Researcher: The target is a DUF6968 domain-containing protein from Massilia.

Target sequence: MEDDISDVISERRLSLATDDGSIASIIVRIGRPLCVAGPEVYRCHFQFLGFDNNKIRYAEGDDSMQALILALTKIASHLYTSAEFRSMRLTLDGQCNLGFPLFVSDHQSTLFPDPIGLLLI

Starting minibinder: SNLFKGMSKEEAKEMLEKLVKEWRELAKTKSPKEAAEEVLKQIDPENRGMQAVFLAIVAIESGDPEGLESALIELQALQ

Predicted structure:
């Protein structure tokens, strides 16, 4: 795959209900965090295949672990504020809890999207 | 964890429901951000967990990814 994310270390498949009643797949991909400048600048790339024109995004951190954690935080922020999520069309295995870092109870993930329930553990 | 300054998870949920309901009413005539600032005045300034969770809910309902990111980073720092 030419100059997409060159070293994908993790993926997750989400389901998107479309207007015609079909189900499309969205793939969340995370690349290996890499040092990009100096000893304290790490970048972790991610993208949403089939969702956002496959735009490559990233987070930066002081080490590879922080860059990865912040990338997961940005992933959650983009998905949970999307119109697709807010209209209940975006799911993971039929559930609104997409499994990205947010204070989410499994019991509440099987009901309506409820922002308060999604944030409380 | 004392994320909610001694409140139980259930007590915090009930309070958040009331705050979000008030925010939704204010947001009918103010911007979501202005409405959130007004409701934040009702939350104990030392209860940073409640403030951050409230702002995360506002960001989700407002479609504001940067606001949600900021709130989540604050919650991570409190843990």
């Amino acid at each position: 795959m030419e100059d997409d994310i060159s070293d994908v270390i993790s993926e997750r498949r989400l389901s998107l209900a479309t207007d015609d009643g079909s189900i499309a797949s969205i793939i969340v991909r995370i690349g290996r965090p890499l040092c990009v400048a100096g000893p304290e600048v790490y970048r972790c790339h991610f993208q949403f295949l089939g969702f956002d024109n496959n735009k490559i995004r990233y987070a930066e951190g002081d080490d590879s672990m922080q860059a990865l954690i912040l990338a997961l935080t940005k992933i959650a922020s983009h998905l949970y504020t999307s119109a697709e999520f807010r209209s209940m069309r975006l799911t993971l295995d039929g559930q609104c809890n997409l499994g990205f870092p947010l204070f989410v109870s499994d019991h509440q993930s099987t009901l309506f999207p409820d922002p308060i329930g999604l944030l409380l553990i | 964890s004392n994320l909610f300054k001694g409140m139980s998870k259930e007590e915090a949920k009930e309070m958040l429901e009331k705050l979000v309901k008030e925010w939704r009413e204010l947001a009918k005539t103010k911007s979501p951000k202005e409405a959130a600032e007004e409701v934040l005045k009702q939350i104990d300034p030392e209860n940073r967990g409640m403030q951050a969770v409230f702002l995360a809910i506002v960001a989700i309902e407002s479609g504001d990814p940067e606001g949600l990111e900021s709130a989540l980073i604050e919650l991570q720092a409190l843990q």

Modeller: All structures here are computed models, and the binding outcomes drawn from them are predictions, not measurements.

Researcher: What does I73Y, in the binder's helix 4, do in the first round?

Modeller: It is predicted to weaken binding. The isoleucine rests against target L70, and the tyrosine keeps that contact while also reaching target T73. The contacts alone don't explain the loss, though a bulky ring with a polar tip may fit less comfortably. The starting design remains the baseline.

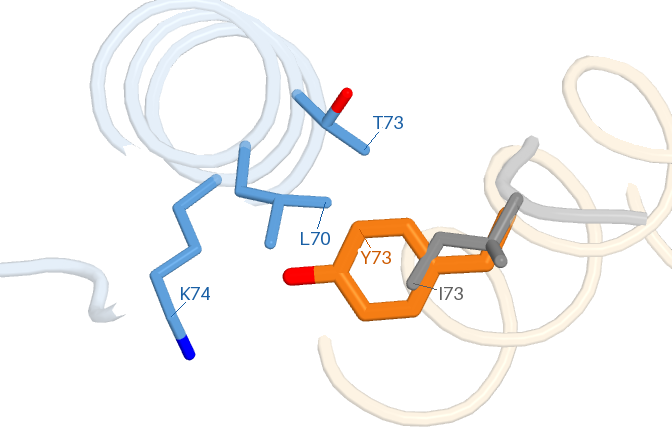
Binder mutation I73Y beside target L70, T73 and K74, with the old side chain gray, the new one orange and target residues blue. Here and below, any dashes link polar atoms that lie close in one sampled model; the text goes by what most predictions agree on, which may be fewer bonds.

Researcher: And L68P, in the same helix?

Modeller: That is far inferior by the score. Binder L68 lies against S77 and T81 on a target helix, whereas the proline variant cannot be placed reliably. Proline lacks the backbone NH used in helical hydrogen bonds, so it probably distorts helix 4 as well as removing the leucine's packing.

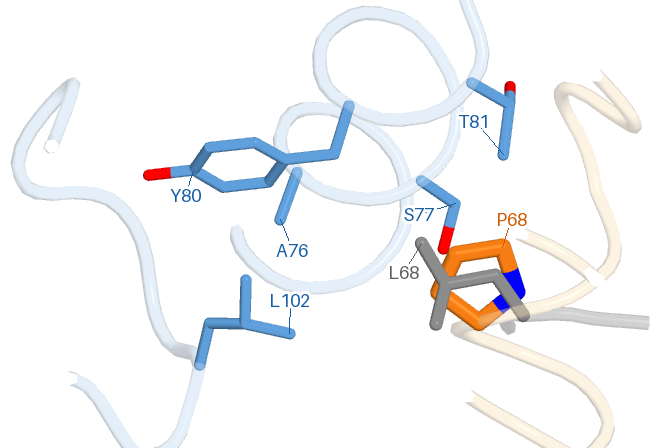
L68P laid onto the earlier design's pose, near target S77, Y80 and T81.

Researcher: What about E69P, next door?

Modeller: Predicted binding weakens sharply. Binder E69 lies along target K74, forms a salt bridge with it, and has a backbone hydrogen bond to target S77. With proline, no dependable arrangement emerges. Losing the charge pair and straining the helix could both contribute.

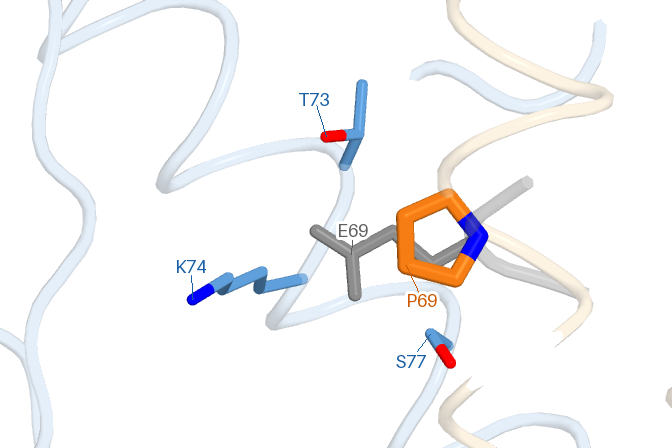
E69P with target T73, K74 and S77.

Researcher: How does the binder fare with K9E in helix 1 and E61K in helix 3 together?

Modeller: The pair is superior by the score and becomes the baseline. Binder K9 touches target I121 and hydrogen-bonds to its backbone. E9 instead sits against target T110 and L111, bonding to both backbones and to the threonine's side chain. Binder E61 only grazes target R86 and P115, while K61 lies against target L119 and hydrogen-bonds to its backbone.

The binder also shifts. Its K13, L16 and V20 gain target L111, F112 and I121 respectively, while its F4 and K13 leave target L120 and its V53 leaves target L119. The new hydrophobic seating of helix 1 may explain the gain, but neither mutation can be credited alone.

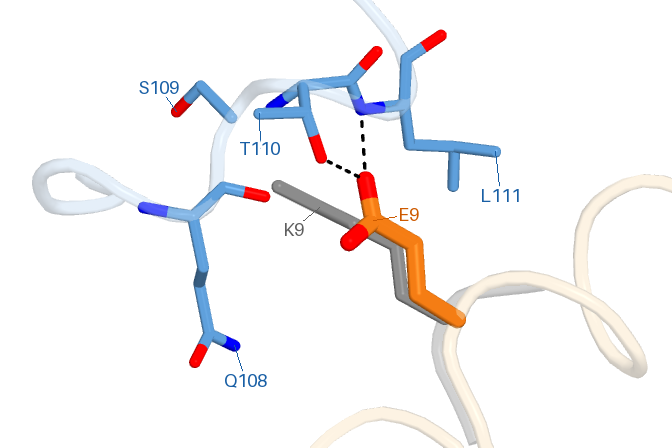
K9E with the old binder laid onto the new pose, near target S109, T110 and L111.

Researcher: From that baseline, what comes of E17A in helix 1?

Modeller: Predicted binding is essentially unchanged, so the mutation is not kept. Both side chains merely brush target I121, suggesting a peripheral position. Binder E9 loses its bond to the backbone of target T110 at no evident cost.

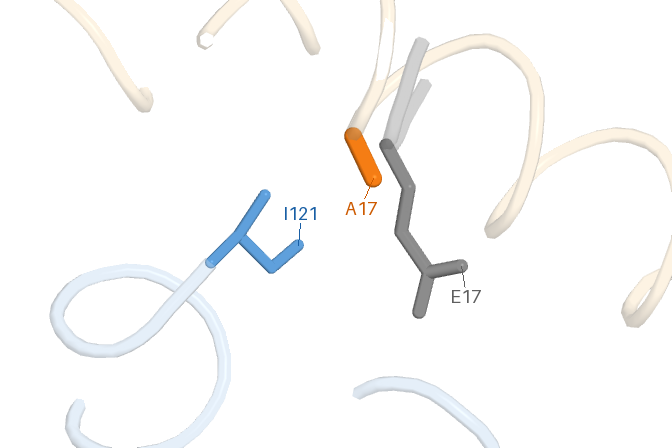
E17A beside target I121.

Researcher: What does G63T do in the binder loop between helices 3 and 4?

Modeller: It is predicted to weaken binding greatly. The glycine makes only faint contact with target T81 and R86, and threonine adds a hydrogen bond to that arginine. The new bond doesn't account for the loss. Perhaps the loop needs a backbone shape that glycine adopts more easily.

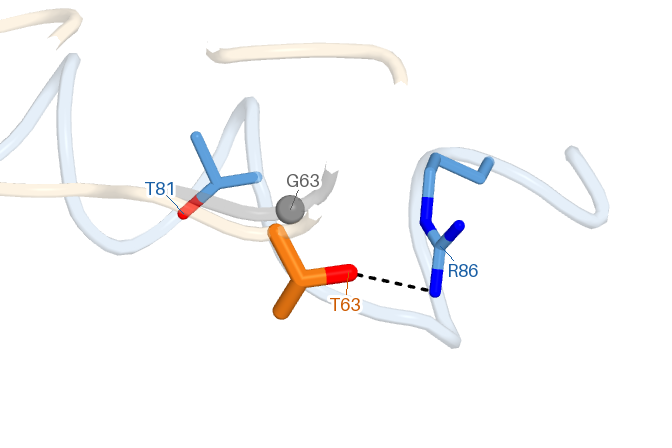
G63T near target T81 and R86.

Researcher: And L16P, in helix 1?

Modeller: By the score, it is inferior. Binder L16 rests on target F112, but proline only skims target L111. Binder L3 and K13 pick up contacts, while E9 and K61 lose some of theirs. A disturbed helix and the missing contact with the aromatic ring are plausible causes.

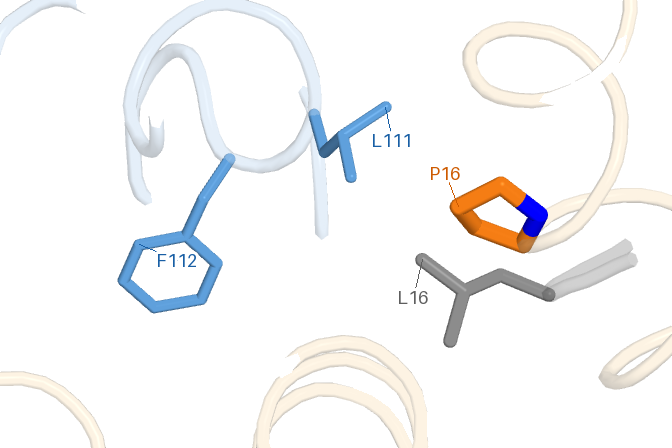
L16P with target L111 and F112.

Researcher: This round combines I60K in helix 3 with L72I in helix 4. What happens?

Modeller: The combination is far inferior by the score. In the baseline, binder I60 nestles among target L102, L118 and L119, and binder L72 meets target T73 and L102. The variant has no trustworthy placement. Burying a charge among leucines is probably costly, but branched isoleucine could also fit poorly at 72, and the effects can't be separated.

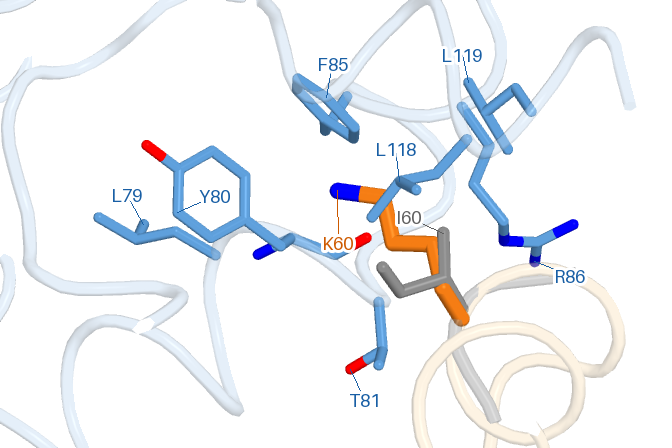
I60K laid onto the earlier design's pose, near target Y80, L118 and L119.

Researcher: Back in the loop, how does G63S compare with the baseline?

Modeller: Binding is predicted to be much weaker. Serine replaces glycine's glancing contacts with a hydrogen bond to target R86, and binder I57 gains target I121. Since even this small side chain is costly, the loop's backbone geometry looks a likelier explanation than bulk alone.

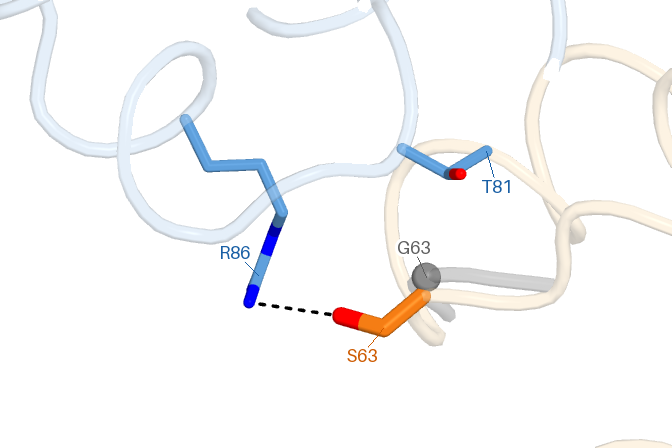
G63S near target T81 and R86.

Researcher: What about Q76M, in helix 4?

Modeller: This mutation is predicted to strengthen binding, and it joins the baseline. Glutamine hydrogen-bonds to target T73 and touches target V104, whereas methionine settles against target I69 and F103. A flexible, nonpolar side chain seems to suit that hydrophobic patch.

Elsewhere, binder L3 gains target V104 and binder I57 gains target I121. Binder Q79 trades its contact with target V104 for a hydrogen bond to the backbone of target F103, and binder E9 loses its bond to the backbone of target T110.

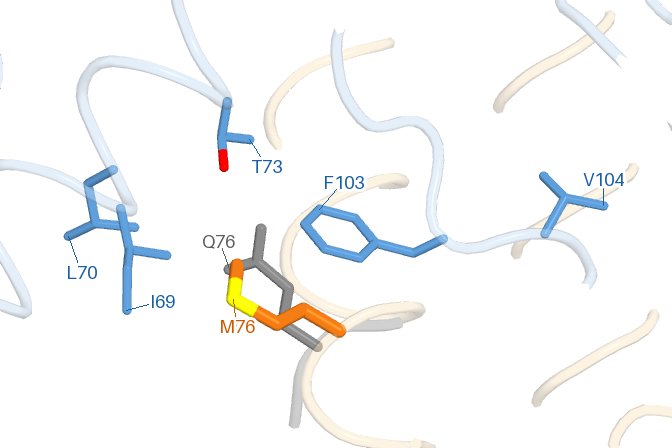
Q76M among target I69, T73, F103 and V104.

Researcher: What follows from adding E10L in helix 1 and A59V in helix 3?

Modeller: Together they weaken predicted binding severely. Binder E10 hardly reaches target L111, and binder A59 hardly reaches target T81, yet the variant cannot be positioned with any certainty. Such slight contacts don't explain it. The binder's own fold may suffer, from either mutation or both.

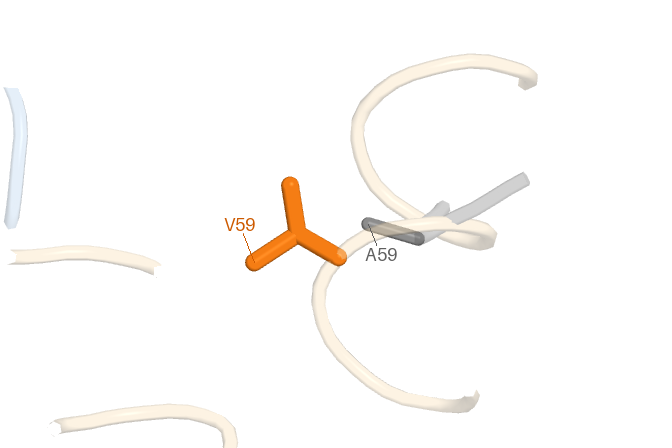
A59V, with no target residue close enough to be drawn.

Researcher: And G63E, in the loop?

Modeller: It is inferior to the baseline by the score. Glutamate lies against target R86 and forms a salt bridge, where glycine scarcely makes contact. Threonine, serine and glutamate all engage that arginine and all lose to glycine, consistent with a cost to the loop's shape.

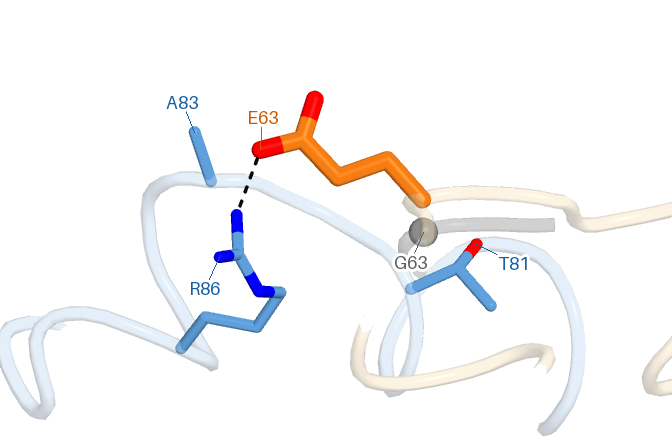
G63E with target T81, A83 and R86.

Researcher: How about K61F in helix 3, with Q79R at the binder's C terminus?

Modeller: The prediction is weaker binding. Phenylalanine gives up the lysine's packing and hydrogen bond with target L119, and only grazes target R86. Arginine touches target F103 but lacks the glutamine's bond to its backbone. Binder F4 and L16 also leave target F112, although binder I57 gains it. The lost hydrogen bonds may matter, but neither mutation is isolated.

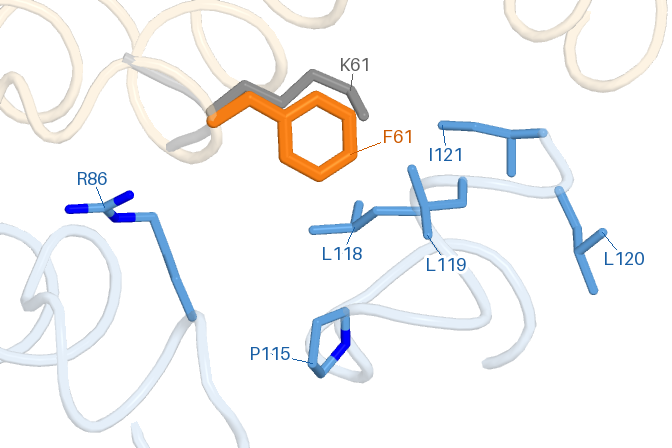
K61F near target R86, L118 and L119.

Researcher: What does reversing a charge in helix 1 with E17K do?

Modeller: The score stays about level, and the baseline stands. Lysine, like glutamate, is at the very edge of target I121, so charge appears to matter little here.

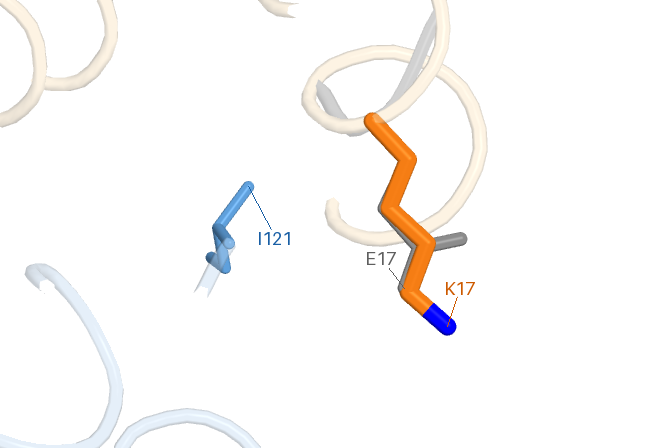
E17K beside target I121.

Researcher: And E17V together with A59E in helix 3?

Modeller: They make no appreciable difference to predicted binding and are not carried forward. Before and after, binder position 17 just brushes target I121, and position 59 just brushes target T81. Binder R24 gains a hydrogen bond to the backbone of target I121 without evident benefit. Evidently position 59 need not be alanine, at least in this pairing.

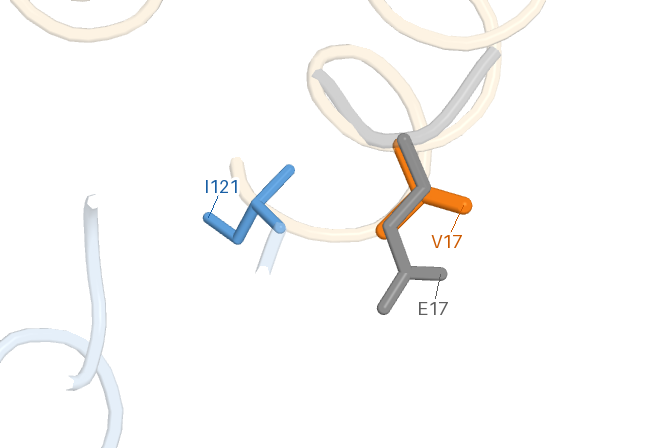
E17V beside target I121.

Researcher: What is the effect of L75M, in helix 4?

Modeller: It roughly ties with the baseline by the score, so leucine stays. Methionine keeps the leucine's contact with target F103 and adds target V104, while the backbone of binder I60 gains a hydrogen bond to target R86. Either hydrophobic side chain seems adequate.

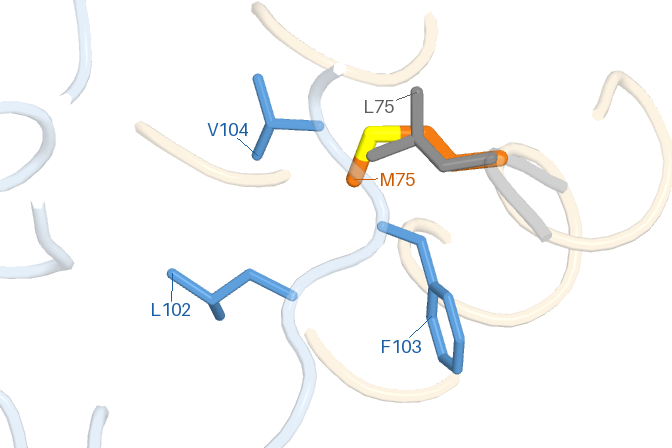
L75M with target L102, F103 and V104.

Researcher: How does E9I fare in helix 1?

Modeller: Predicted binding holds about steady, and E9 is retained. Glutamate hydrogen-bonds to target S109 and leans on target L111 and F112. Isoleucine keeps only the L111 contact, while binder R24 gains a bond to the backbone of target I121. The glutamate's hydrogen bond therefore looks dispensable.

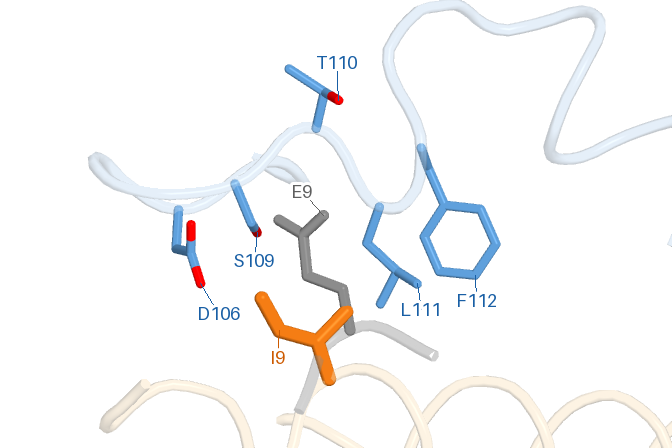
E9I near target S109, L111 and F112.

Researcher: What about I60F, in helix 3?

Modeller: That variant is inferior by the score. Isoleucine fits against target L118 and L119. Phenylalanine keeps L119, reaches target Y80 and F85, and makes a backbone hydrogen bond to target R86. However, binder L3, F4 and E9 lose their links to target V104, F112 and S109 respectively. The larger ring may nudge the binder away from those contacts.

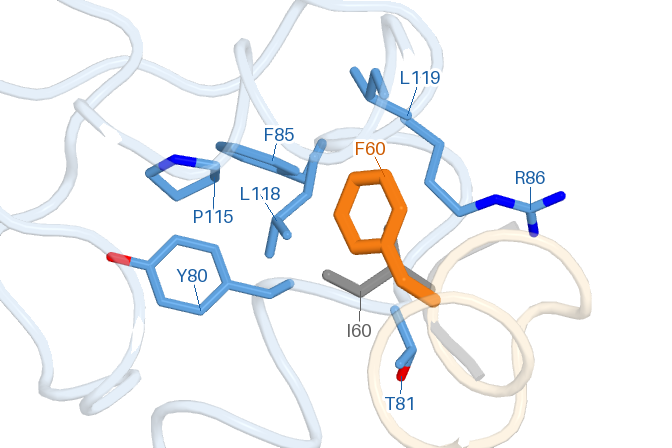
I60F among target Y80, F85, R86, L118 and L119.

Researcher: And M76E, in helix 4?

Modeller: It is predicted to weaken binding by a wide margin. Methionine covers target I69 and F103, while glutamate finds no lasting partner. Binder Q79 loses its bond to the backbone of target F103, and contacts near the binder's N terminus rearrange. A carboxylate probably gains nothing on this nonpolar patch to repay shedding its water.

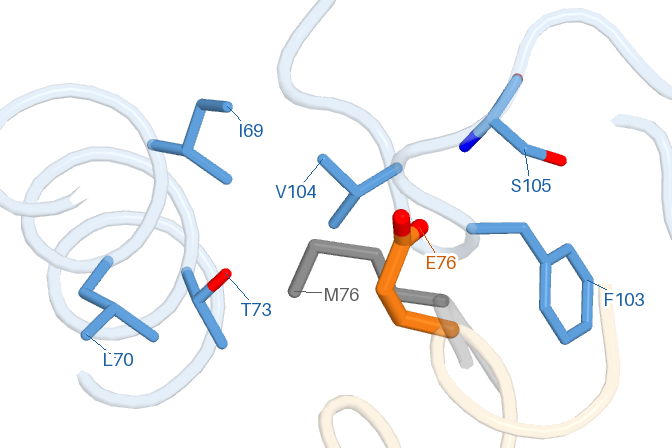
M76E near target I69, T73 and F103.

Researcher: Which design is best overall?

Modeller: The one carrying K9E, E61K and Q76M. It is far superior to the start by the score, and its interface is predicted with confidence.

Final sequence: SNLFKGMSEEEAKEMLEKLVKEWRELAKTKSPKEAAEEVLKQIDPENRGMQAVFLAIVAIKSGDPEGLESALIELMALQ

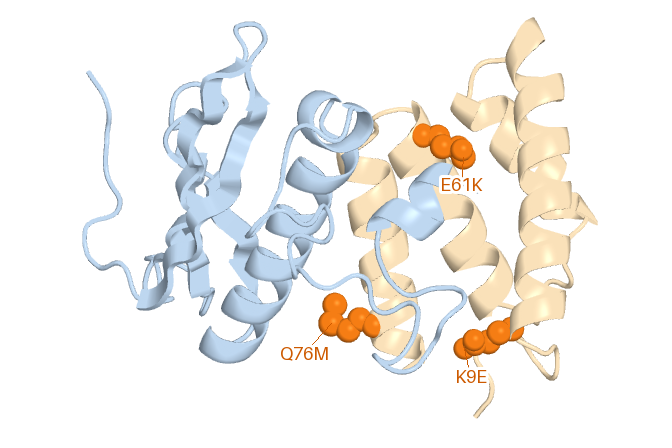
The whole final complex, with the target pale blue, the binder pale orange and side chains that differ from the start as orange spheres.

Researcher: What does this target want from a binder?

Modeller: The predictions favor a broad hydrophobic face with a few polar anchors. On binder helix 4, that means L68 against target S77 and T81, acidic E69 paired with target K74, and nonpolar residues at 72, 75 and 76 around target F103, with M76 also reaching target I69. On helix 3, binder I57 and I60 cover target L118, L119 and I121, and binder K61 bonds to the backbone of target L119. Binder F4, E9, K13 and L16 gather around target L111 and F112, though position 9 also accepts isoleucine and position 17 tolerates varied chemistry.

They also favor keeping glycine at binder position 63, and avoiding proline at helical positions 16, 68 and 69, aromatic rings at 60 and 73, a negative charge at 76 and probably a positive one at 60. An added contact does not by itself mean stronger predicted binding.